# Editing an antibody Fv against a Flavobacteriaceae SRPBCC family protein

The target, an SRPBCC family protein from Flavobacteriaceae: MKYTIQVTINTPVEECFKLLDDHENMKHWQEGLVSYEHISGDPGKVNAKMKLNYKFGKRKMSLIETITFKEKNKAFHFNFDAKGMHNIQQNFFEAIDNNTTQWTSVNEFVPTNFAMRMMALLMPKAFRKQSEKYLTDFKNFAENGTSLAK

The starting antibody Fv: VH: QVQLPESGPRLVKPSETLSLTCSVSGESISKSGLLWTWIRQHPGKGLEWIGNIASRGYTDYSPSLKTRLTISIDTSKNQFYLRLNSATAADTAVYYCARFLFEFSSTSPFIQAMDVWGQGTTVTVSS VL: DIVMTQSPLSLPVTPGEPASISCRSSQSILNSYGLASLDWYLQKPGQSPQLLIYLADDRASGVPDRFSGSGSGTYFTLKISRVEAEDVGVYYCMQSLELPLTFGQGTKVEIK

In silico complex, binder last:
Amino acid sequence: MKYTIQVTINTPVEECFKLLDDHENMKHWQEGLVSYEHISGDPGKVNAKMKLNYKFGKRKMSLIETITFKEKNKAFHFNFDAKGMHNIQQNFFEAIDNNTTQWTSVNEFVPTNFAMRMMALLMPKAFRKQSEKYLTDFKNFAENGTSLAK
Amino acid sequence: QVQLPESGPRLVKPSETLSLTCSVSGESISKSGLLWTWIRQHPGKGLEWIGNIASRGYTDYSPSLKTRLTISIDTSKNQFYLRLNSATAADTAVYYCARFLFEFSSTSPFIQAMDVWGQGTTVTVSS
Amino acid sequence: DIVMTQSPLSLPVTPGEPASISCRSSQSILNSYGLASLDWYLQKPGQSPQLLIYLADDRASGVPDRFSGSGSGTYFTLKISRVEAEDVGVYYCMQSLELPLTFGQGTKVEIK
């Protein structure tokens, strides 16, 4: 299942990328994130793997994030893997002007078990809505310092 | 309240086709987040999954039955159907239709269960 | 195929006493959220099955709180804290992580 979302951020592209590149900032815009840990590769480089741990009420989810491509101030691409789910995420950044960035996120969810295949088939908008929330929360963090952290 | 009455012939001769209808009342068969399911129960035995259908026509079939099995849906009649070719005495069972509910959210309860069942219909395969 | 194995297959009970039924899967049935794709169904005499528990430990709407589910990726338990006469019937576990969807053999609960 594929979708593309965009957000316009009233923040220079260099600052947006700097904020995204620092893993300590994820707690400010990624709802449910409890912890993260480096698994393999050089941190912040292509092929680096990180475990991300989320909690949503009594639900828990762990993702393995792999950096698949990085071009400073232009692109930052990932794979995310969990049991029954593979997500390919391509992120493109464009300076609209000196103080404004457009973030385009191209997403593909590849379910690998019955439960996740049914989620993709029966509730296709749920993936898009969640991704839109993360982009919006990042926008609020970058523009205003608004944080989801406790 | 959602109801799922099953209907069809109660006696089927060997080698003939077993055909059943599930009539959905109380909601649209096309409602988001739903699979429509056939389950059977042999005399004195447990439950056996037969297959699923979504309103857009997506199907899953039990591997043991798939060569003889067709599940179809008619959204304009709010019905879905079971067809099992080349019936044998081993196909004698009570047949149930069920609603398989899926509800997904990062912030709300995840549900994945057959929460509504029909009353069942007995089909006997005998000469 | 994921095999679901229930124990015991027959469970005579006295009303007012607790009861416990186990279900074991041949491999882990945890979903992407770390919850087991494990349901419990009750088939009362002469009736169709009804949902009791989903995701191993969530009670379905209208199910009394004397029913509780628990378990890990391969071992699951349904408990009835105080059995009532209306609780007789056959209890089935089912996994819905992978196709084919598979049920346990059933546990027949009956009054002694």
């Amino acid at each position: 299942m594929k979708y593309t979302i965009q957000v316009t951020i009233n923040t220079p592209v260099e600052e947006c990328f700097k904020l995204l590149d620092d893993h300590e900032n994820m707690k400010h815009w990624q709802e449910g994130l409890v912890s993260y840990e480096h698994i393999s590769g050089d941190p912040g480089k292509v092929n680096a793997k990180m475990k991300l741990n989320y909690k949503f009420g009594k639900r828990k989810m762990s993702l393995i994030e792999t950096i698949t491509f990085k071009e400073k101030n232009k692109a930052f691409h990932f794979n995310f893997d969990a049991k029954g789910m593979h997500n390919i995420q391509q992120n493109f950044f464009e300076a609209i002007d000196n103080n404004t960035t457009q973030w385009t996120s191209v997403n593909e969810f590849v379910p690998t078990n019955f439960a996740m295949r049914m989620m993709a088939l029966l509730m296709p908008k749920a993936f898009r809505k969640q991704s839109e929330k993360y982009l919006t929360d990042f926008k609020n963090f970058a523009e205003n310092g608004t944080s989801l952290a406790k | 309240q959602v109801q799922l009455p099953e209907s069809g012939p109660r006696l089927v001769k060997p080698s003939e086709t077993l055909s059943l209808t599930c009539s959905v009342s109380g909601e649209s068969i096309s409602k988001s987040g739903l699979l429509w399911t056939w389950i059977r129960q042999h005399p004195g035995k447990g439950l056996e999954w037969i297959g699923n259908i979504a309103s857009r026509g997506y199907t899953d079939y039990s591997p043991s039955l798939k060569t003889r099995l067709t599940i179809s849906i008619d959204t304009s009649k709010n019905q879905f159907y079971l067809r099992l070719n080349s019936a044998t005495a081993a196909d004698t069972a009570v047949y149930y239709c069920a609603r398989f509910l899926f509800e997904f959210s990062s912030t709300s309860p995840f549900i994945q269960a057959m929460d509504v069942w029909g009353q069942g219909t007995t089909v006997t395969v005998s000469s | 195929d994921i095999v679901m194995t229930q124990s015991p297959l027959s469970l005579p009970v006295t009303p007012g006493e607790p009861a416990s039924i186990s279900c074991r899967s041949s491999q882990s049935i945890l979903n992407s959220y770390g919850l087991a794709s494990l349901d419990w169904y009750l088939q009362k005499p002469g009736q169709s099955p009804q949902l009791l528990i989903y995701l191993a430990d969530d009670r379905a709407s209208g199910v009394p709180d004397r029913f509780s589910g628990s378990g890990s990726g391969t071992y699951f338990t349904l408990k009835i804290s105080r059995v009532e006469a209306e609780d007789v019937g056959v209890y089935y576990c089912m996994q819905s992580l992978e196709l084919p969807l598979t049920f346990g053999q059933g546990t027949k609960v009956e009054i002694k």

The site combines a hydrophobic, largely helical stretch from F114 to M123 with a basic segment from K58 to M61 and the loop residue K83. The heavy chain and CDR-L3 cover the helix, while CDR-L1 and CDR-L2 meet the basic side. Binder residues carry H: or L: for their chain, target residues have no prefix, and numbering is sequential along each chain.

Every structure and outcome here comes from computation, not from an experiment. Each variant is built on the working design, the best so far, and compared with it.

## CDR-H1 and CDR-H2 along the helix

Does H:L35F+H:Y58F make the association less stable? Yes, it is predicted to be far less stable. In the starting design, H:L35 lies against F114 and M118, and H:Y58 against M118 and L121. The variant has no reliable modelled pose. A rigid ring at H:35 may crowd the helix, or the tyrosine hydroxyl may matter, but the pair cannot separate these possibilities.

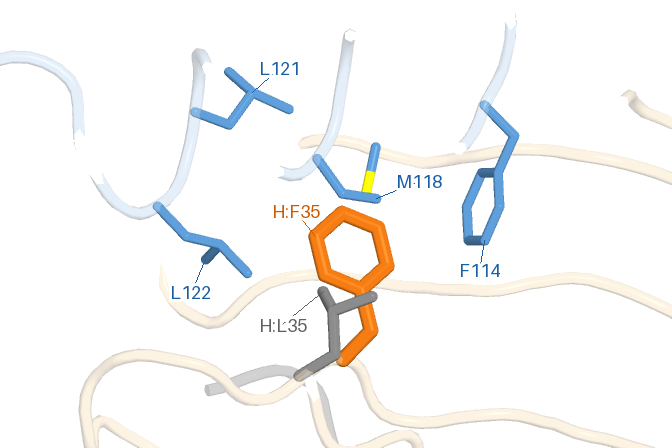
H:L35F near F114, M118, L121 and L122, with the old side chain gray, the new one orange and target residues blue. The close-ups each come from a single predicted structure, whose polar contacts are dashed; some don't hold up in repeat predictions, and the text doesn't count them.

Should H:N52W+L:S28E be considered a downgrade? No, it is essentially a lateral move in the prediction. H:N52 only grazes F114, whereas tryptophan packs against it. However, H:L35 and H:F100 lose F114, H:L35 shifts from M118 to L122, and L:28 gives up its hydrogen bond to K83. The new ring seems to trade one set of contacts for another.

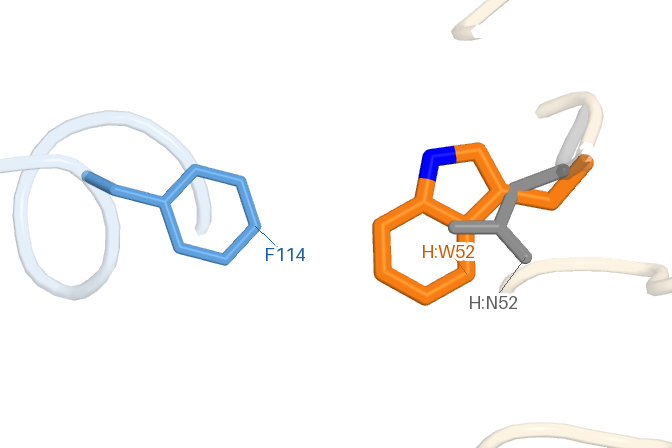
H:N52W beside F114, with the old binder laid onto the new pose.

Imagine a binder that differs from the working design only by H:G33W: how would its affinity compare? Predicted affinity is roughly unchanged. Glycine and tryptophan both just brush L122 and M123, so the added bulk apparently finds no surface to bury.

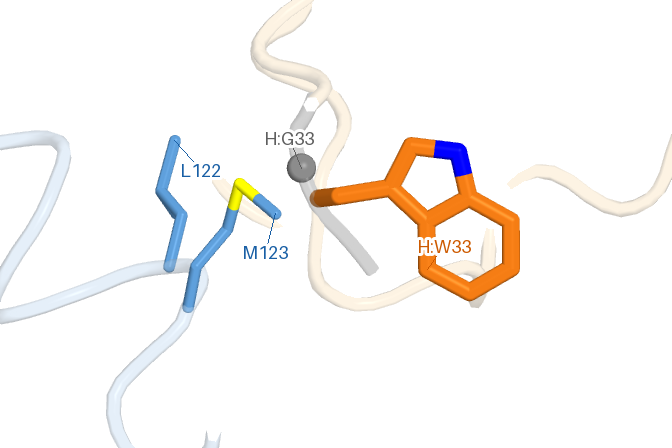
H:G33W near L122 and M123.

What does H:R56Y do to predicted affinity? It holds steady. Arginine skims L121, while tyrosine rests on L122, and across the site L:Y33 picks up M116. An aromatic ring suits a leucine surface, but these contacts bring no clear benefit, and the starting design remains the working design.

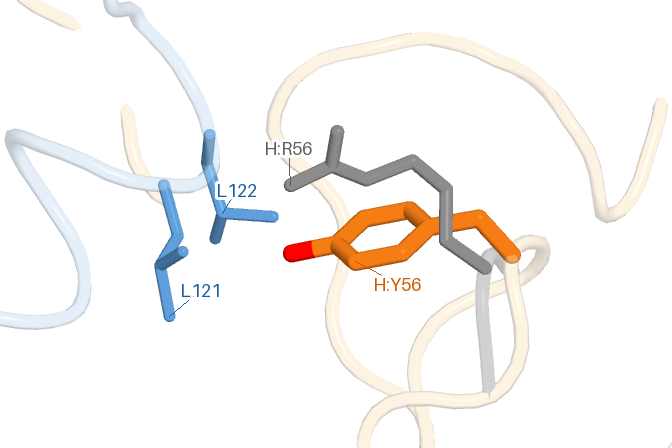
H:R56Y near L121 and L122.

## The light chain around K60 and K83

Does H:L34K+L:Y33F destabilize the association? No, the modelled association becomes more stable. H:34 is at the fringe of L122 before and after. L:F33 keeps the tyrosine's packing on R59 and M61 and its backbone hydrogen bond with K60, while L:L35 gains contact with K58. Removing a hydroxyl may suit the nonpolar surroundings of M61, but neither edit is tested alone. Both enter the working design.

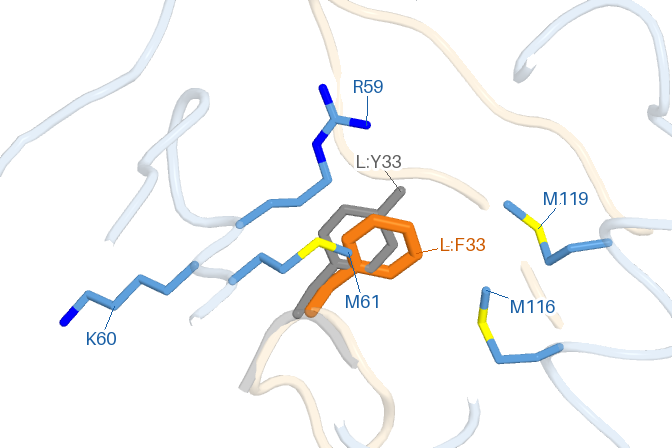
L:Y33F among R59, K60, M61, M116 and M119.

Is L:L30Y a step down from the working design? No, the prediction puts them about level. L:30 hydrogen-bonds to K83 through its backbone, which tyrosine does just as leucine does. That probably explains why the swap matters so little.

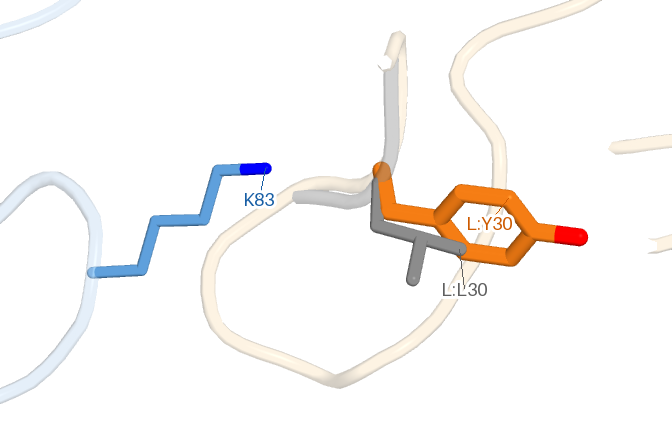
L:L30Y beside K83.

How would affinity compare with L:L97W as the only edit? It is predicted to be lower. L:L97 packs against N113 and forms backbone hydrogen bonds with F114 and A115. Tryptophan reaches further, to K83 and G84, but the bond with A115 disappears. L:S32 also loses its bond to the K83 backbone, and H:F104 and L:F33 come off R59. The larger ring seems to gain surface at the cost of a well-aligned fit.

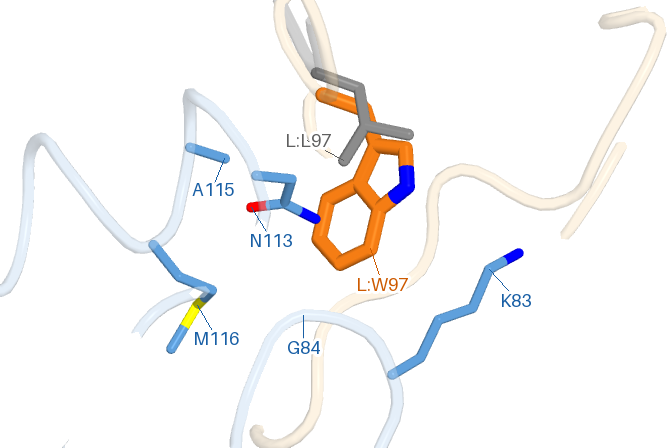
L:L97W among K83, G84, N113, A115 and M116.

What change in predicted affinity follows from L:S28E alone? Essentially none. The serine's hydrogen bond to K83 becomes a salt bridge. The charges are complementary, but an exposed ion pair competes with water and may be worth no more than the bond it replaces. The edit is not kept.

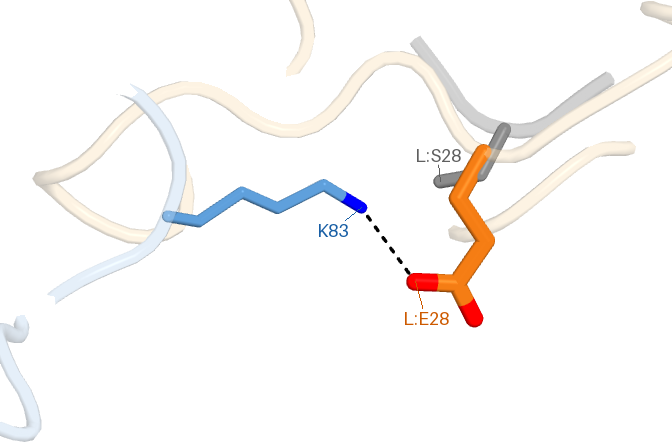
L:S28E beside K83.

## The heavy-chain face from F114 to L122

Is the association less stable with H:F102P+L:S28W? Yes, far less stable by prediction, and no dependable pose emerges. H:F102 spans F114, M118 and L122, and L:S28 hydrogen-bonds to K83. Proline removes a central aromatic ring and constrains the CDR-H3 backbone, making it the likelier cause. Tryptophan at L:28 is never tried alone, however, and could contribute.

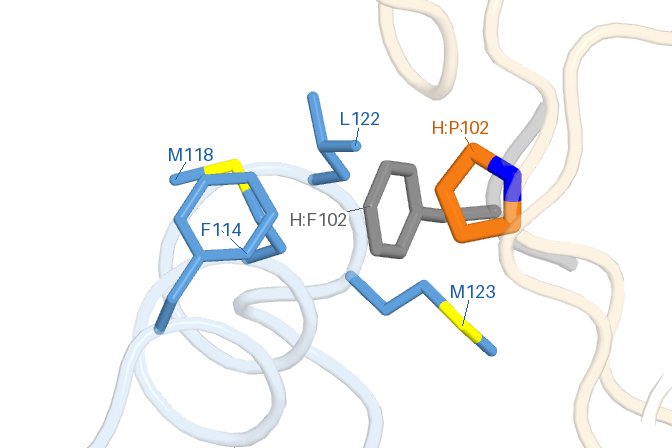
H:F102P near F114, M118, L122 and M123.

Does H:D60W count as a downgrade? Yes, a predicted downgrade. The aspartate sits at the edge of F114 and M118. Tryptophan settles on M118 and L121, the residues H:Y58 already covers, and H:Y58 loses M118. The new ring appears to compete with its neighbour for the same patch.

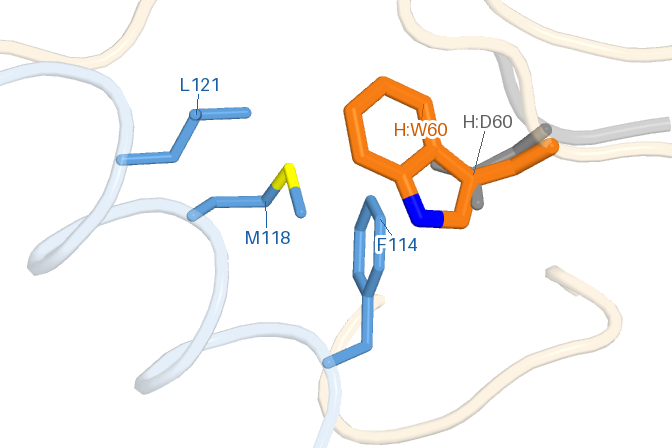
H:D60W near F114, M118 and L121.

Suppose the only differences are H:G33E+H:Q112R: how would affinity compare? The computed affinity is lower. Both positions go from glancing contact to packing, glutamate on L122 and arginine on A115, while H:F102 loses F114. Pressing charged groups against nonpolar residues could be costly, though the blame cannot be divided. Since H:33 accepts tryptophan, size alone is an unlikely problem there.

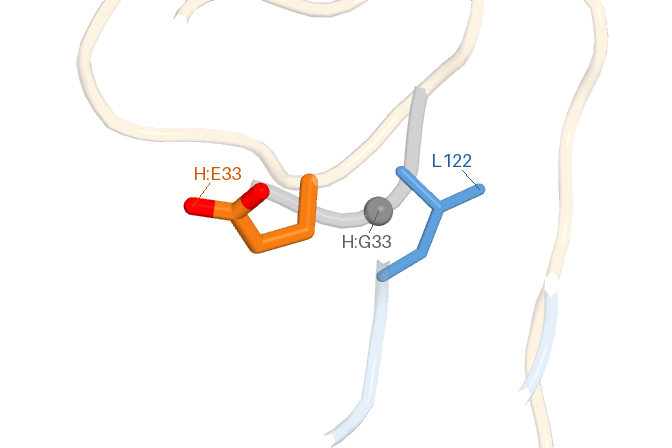
H:G33E beside L122.

## CDR-L1, CDR-L3 and their neighbours

How does predicted affinity respond to L:F33Q? It falls. Glutamine retains the backbone bond with K60 and the contact with R59, but loses M61, and L:S32 no longer bonds to the K83 backbone. Tyrosine and phenylalanine both reach M61, suggesting that an aromatic ring here covers the methionine and steadies the loop.

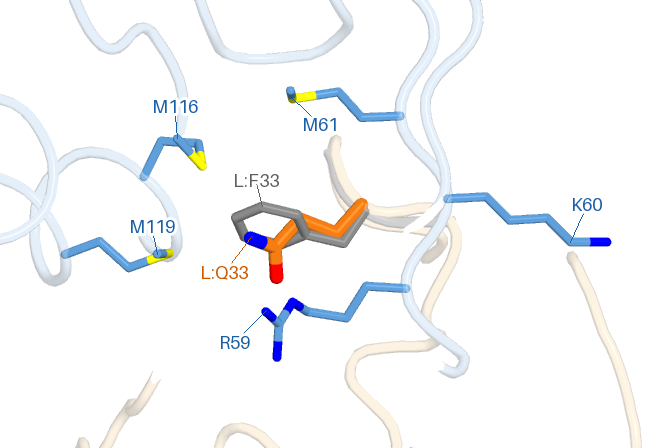
L:F33Q among R59, K60, M61, M116 and M119.

Does L:L97Y+L:L99F weaken the association? Yes, it is predicted to be much weaker. The original leucines sit at the start of the helix, L:L97 on N113 with backbone bonds to F114 and A115, and L:L99 on F114. With both made aromatic, no pose can be trusted. Crowding would fit the earlier result with L:L97W, although the share of each edit is unknown.

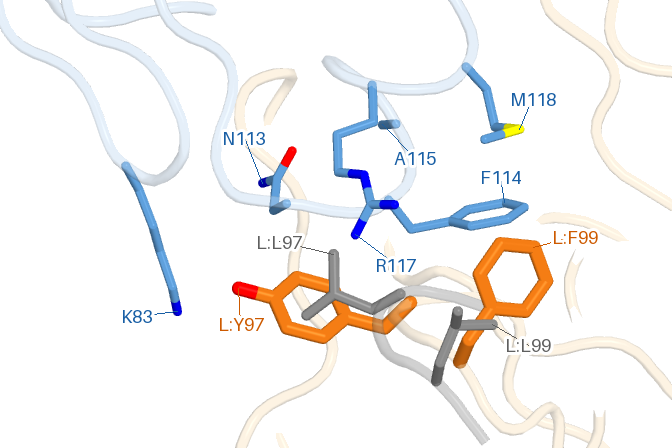
L:L97Y+L:L99F near K83, N113, F114, A115, R117 and M118.

Should H:Y58L+L:L101R be rated a downgrade? Yes, a large one in the prediction, with no credible pose. H:Y58 covers M118 and L121, and L:L101 helps enclose F114. The variant removes a ring from one hydrophobic contact and puts a charge into the other, and either could be damaging. Both variants that alter H:Y58 fare badly, but each carries another edit.

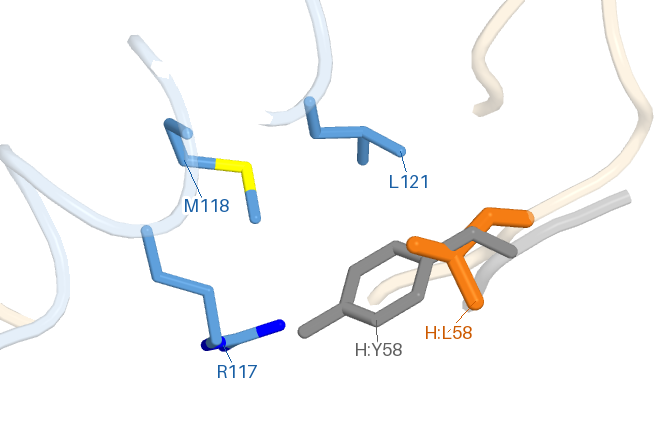
H:Y58L near R117, M118 and L121.

Picture the working design with L:L30E+L:L99A: how would its affinity compare? It is expected to be higher. L:E30 keeps the backbone bond to K83, and L:A99 still contacts F114. H:N52 and H:D60 now pack against F114 too, while H:F102 leaves it and H:Y58 loses M118. The smaller alanine may let F114 settle differently between the chains, and glutamate may suit the basic surroundings, though it shows no salt bridge. The gain belongs to the pair, and both edits are carried forward.

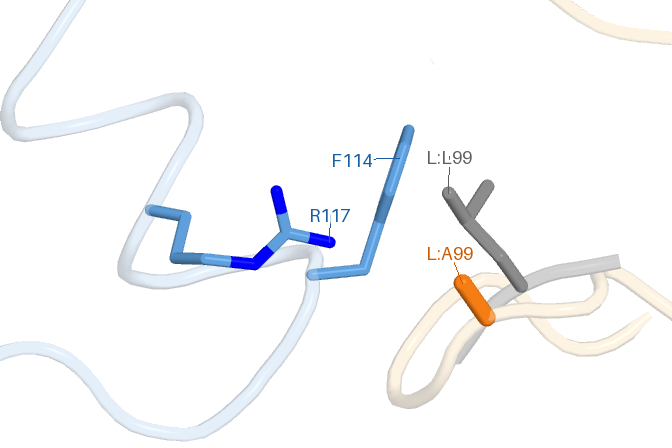
L:L99A near F114 and R117.

What happens to predicted affinity with L:S32I? It rises. Serine hydrogen-bonds to the K83 backbone. Isoleucine gives up that bond and nestles among M61, A82, M85 and M116. Filling this hydrophobic pocket with a branched side chain plausibly outweighs the lost polar contact, and here the edit is tested alone. It joins the working design.

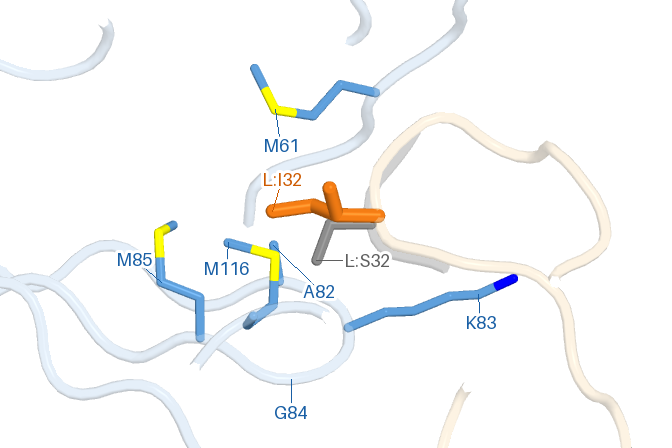
L:S32I among M61, A82, K83, G84, M85 and M116.

## The assembled interface

The best design carries H:L34K+L:L30E+L:S32I+L:Y33F+L:L99A. It is predicted to bind far better than the start, with moderate confidence in the modelled interface.

Its sequence: VH: QVQLPESGPRLVKPSETLSLTCSVSGESISKSGKLWTWIRQHPGKGLEWIGNIASRGYTDYSPSLKTRLTISIDTSKNQFYLRLNSATAADTAVYYCARFLFEFSSTSPFIQAMDVWGQGTTVTVSS VL: DIVMTQSPLSLPVTPGEPASISCRSSQSIENIFGLASLDWYLQKPGQSPQLLIYLADDRASGVPDRFSGSGSGTYFTLKISRVEAEDVGVYYCMQSLEAPLTFGQGTKVEIK

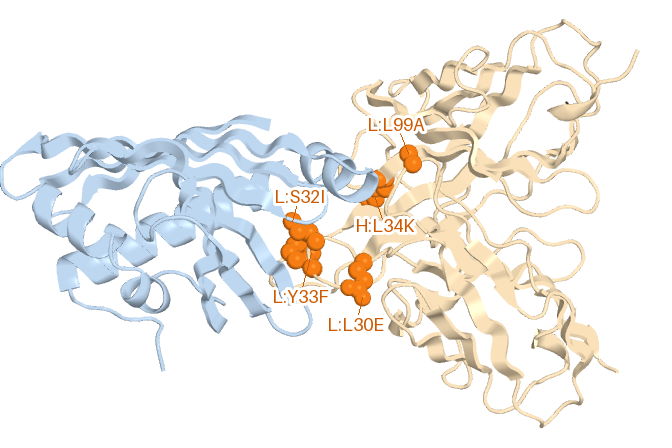
The whole final complex, with the target pale blue, the binder pale orange and the side chains that differ from the start as orange spheres.

## What this target wants

The predictions favor a close hydrophobic fit around the helix. H:L35, H:F100, L:A99 and L:L101 surround F114, while H:Y58 and H:F102 cover the stretch from M118 onward. The evidence for these side chains comes from modelled contacts and paired edits, so their individual importance is uncertain. At L:97, leucine is preferred to tryptophan and preserves the backbone bonds to F114 and A115.

On the other side, the predictions favor isoleucine at L:32 for the pocket of M61, A82, M85 and M116, and an aromatic ring at L:33 against R59 and M61. L:F33 and L:G34 pair with the K60 backbone, and the acidic L:D57 and L:D58 form salt bridges with K58 in both the starting and final models. L:28, L:30, H:33 and H:56 each tolerate a substitution without gaining from it.

The predictions disfavor large rings at L:97 and H:60 and a polar replacement for the ring at L:33. Less directly, they warn against proline at H:102 and new charges against the helix's nonpolar face. Added bulk appears useful where it fills a vacant pocket, and neutral or harmful where it displaces contacts that are already in place.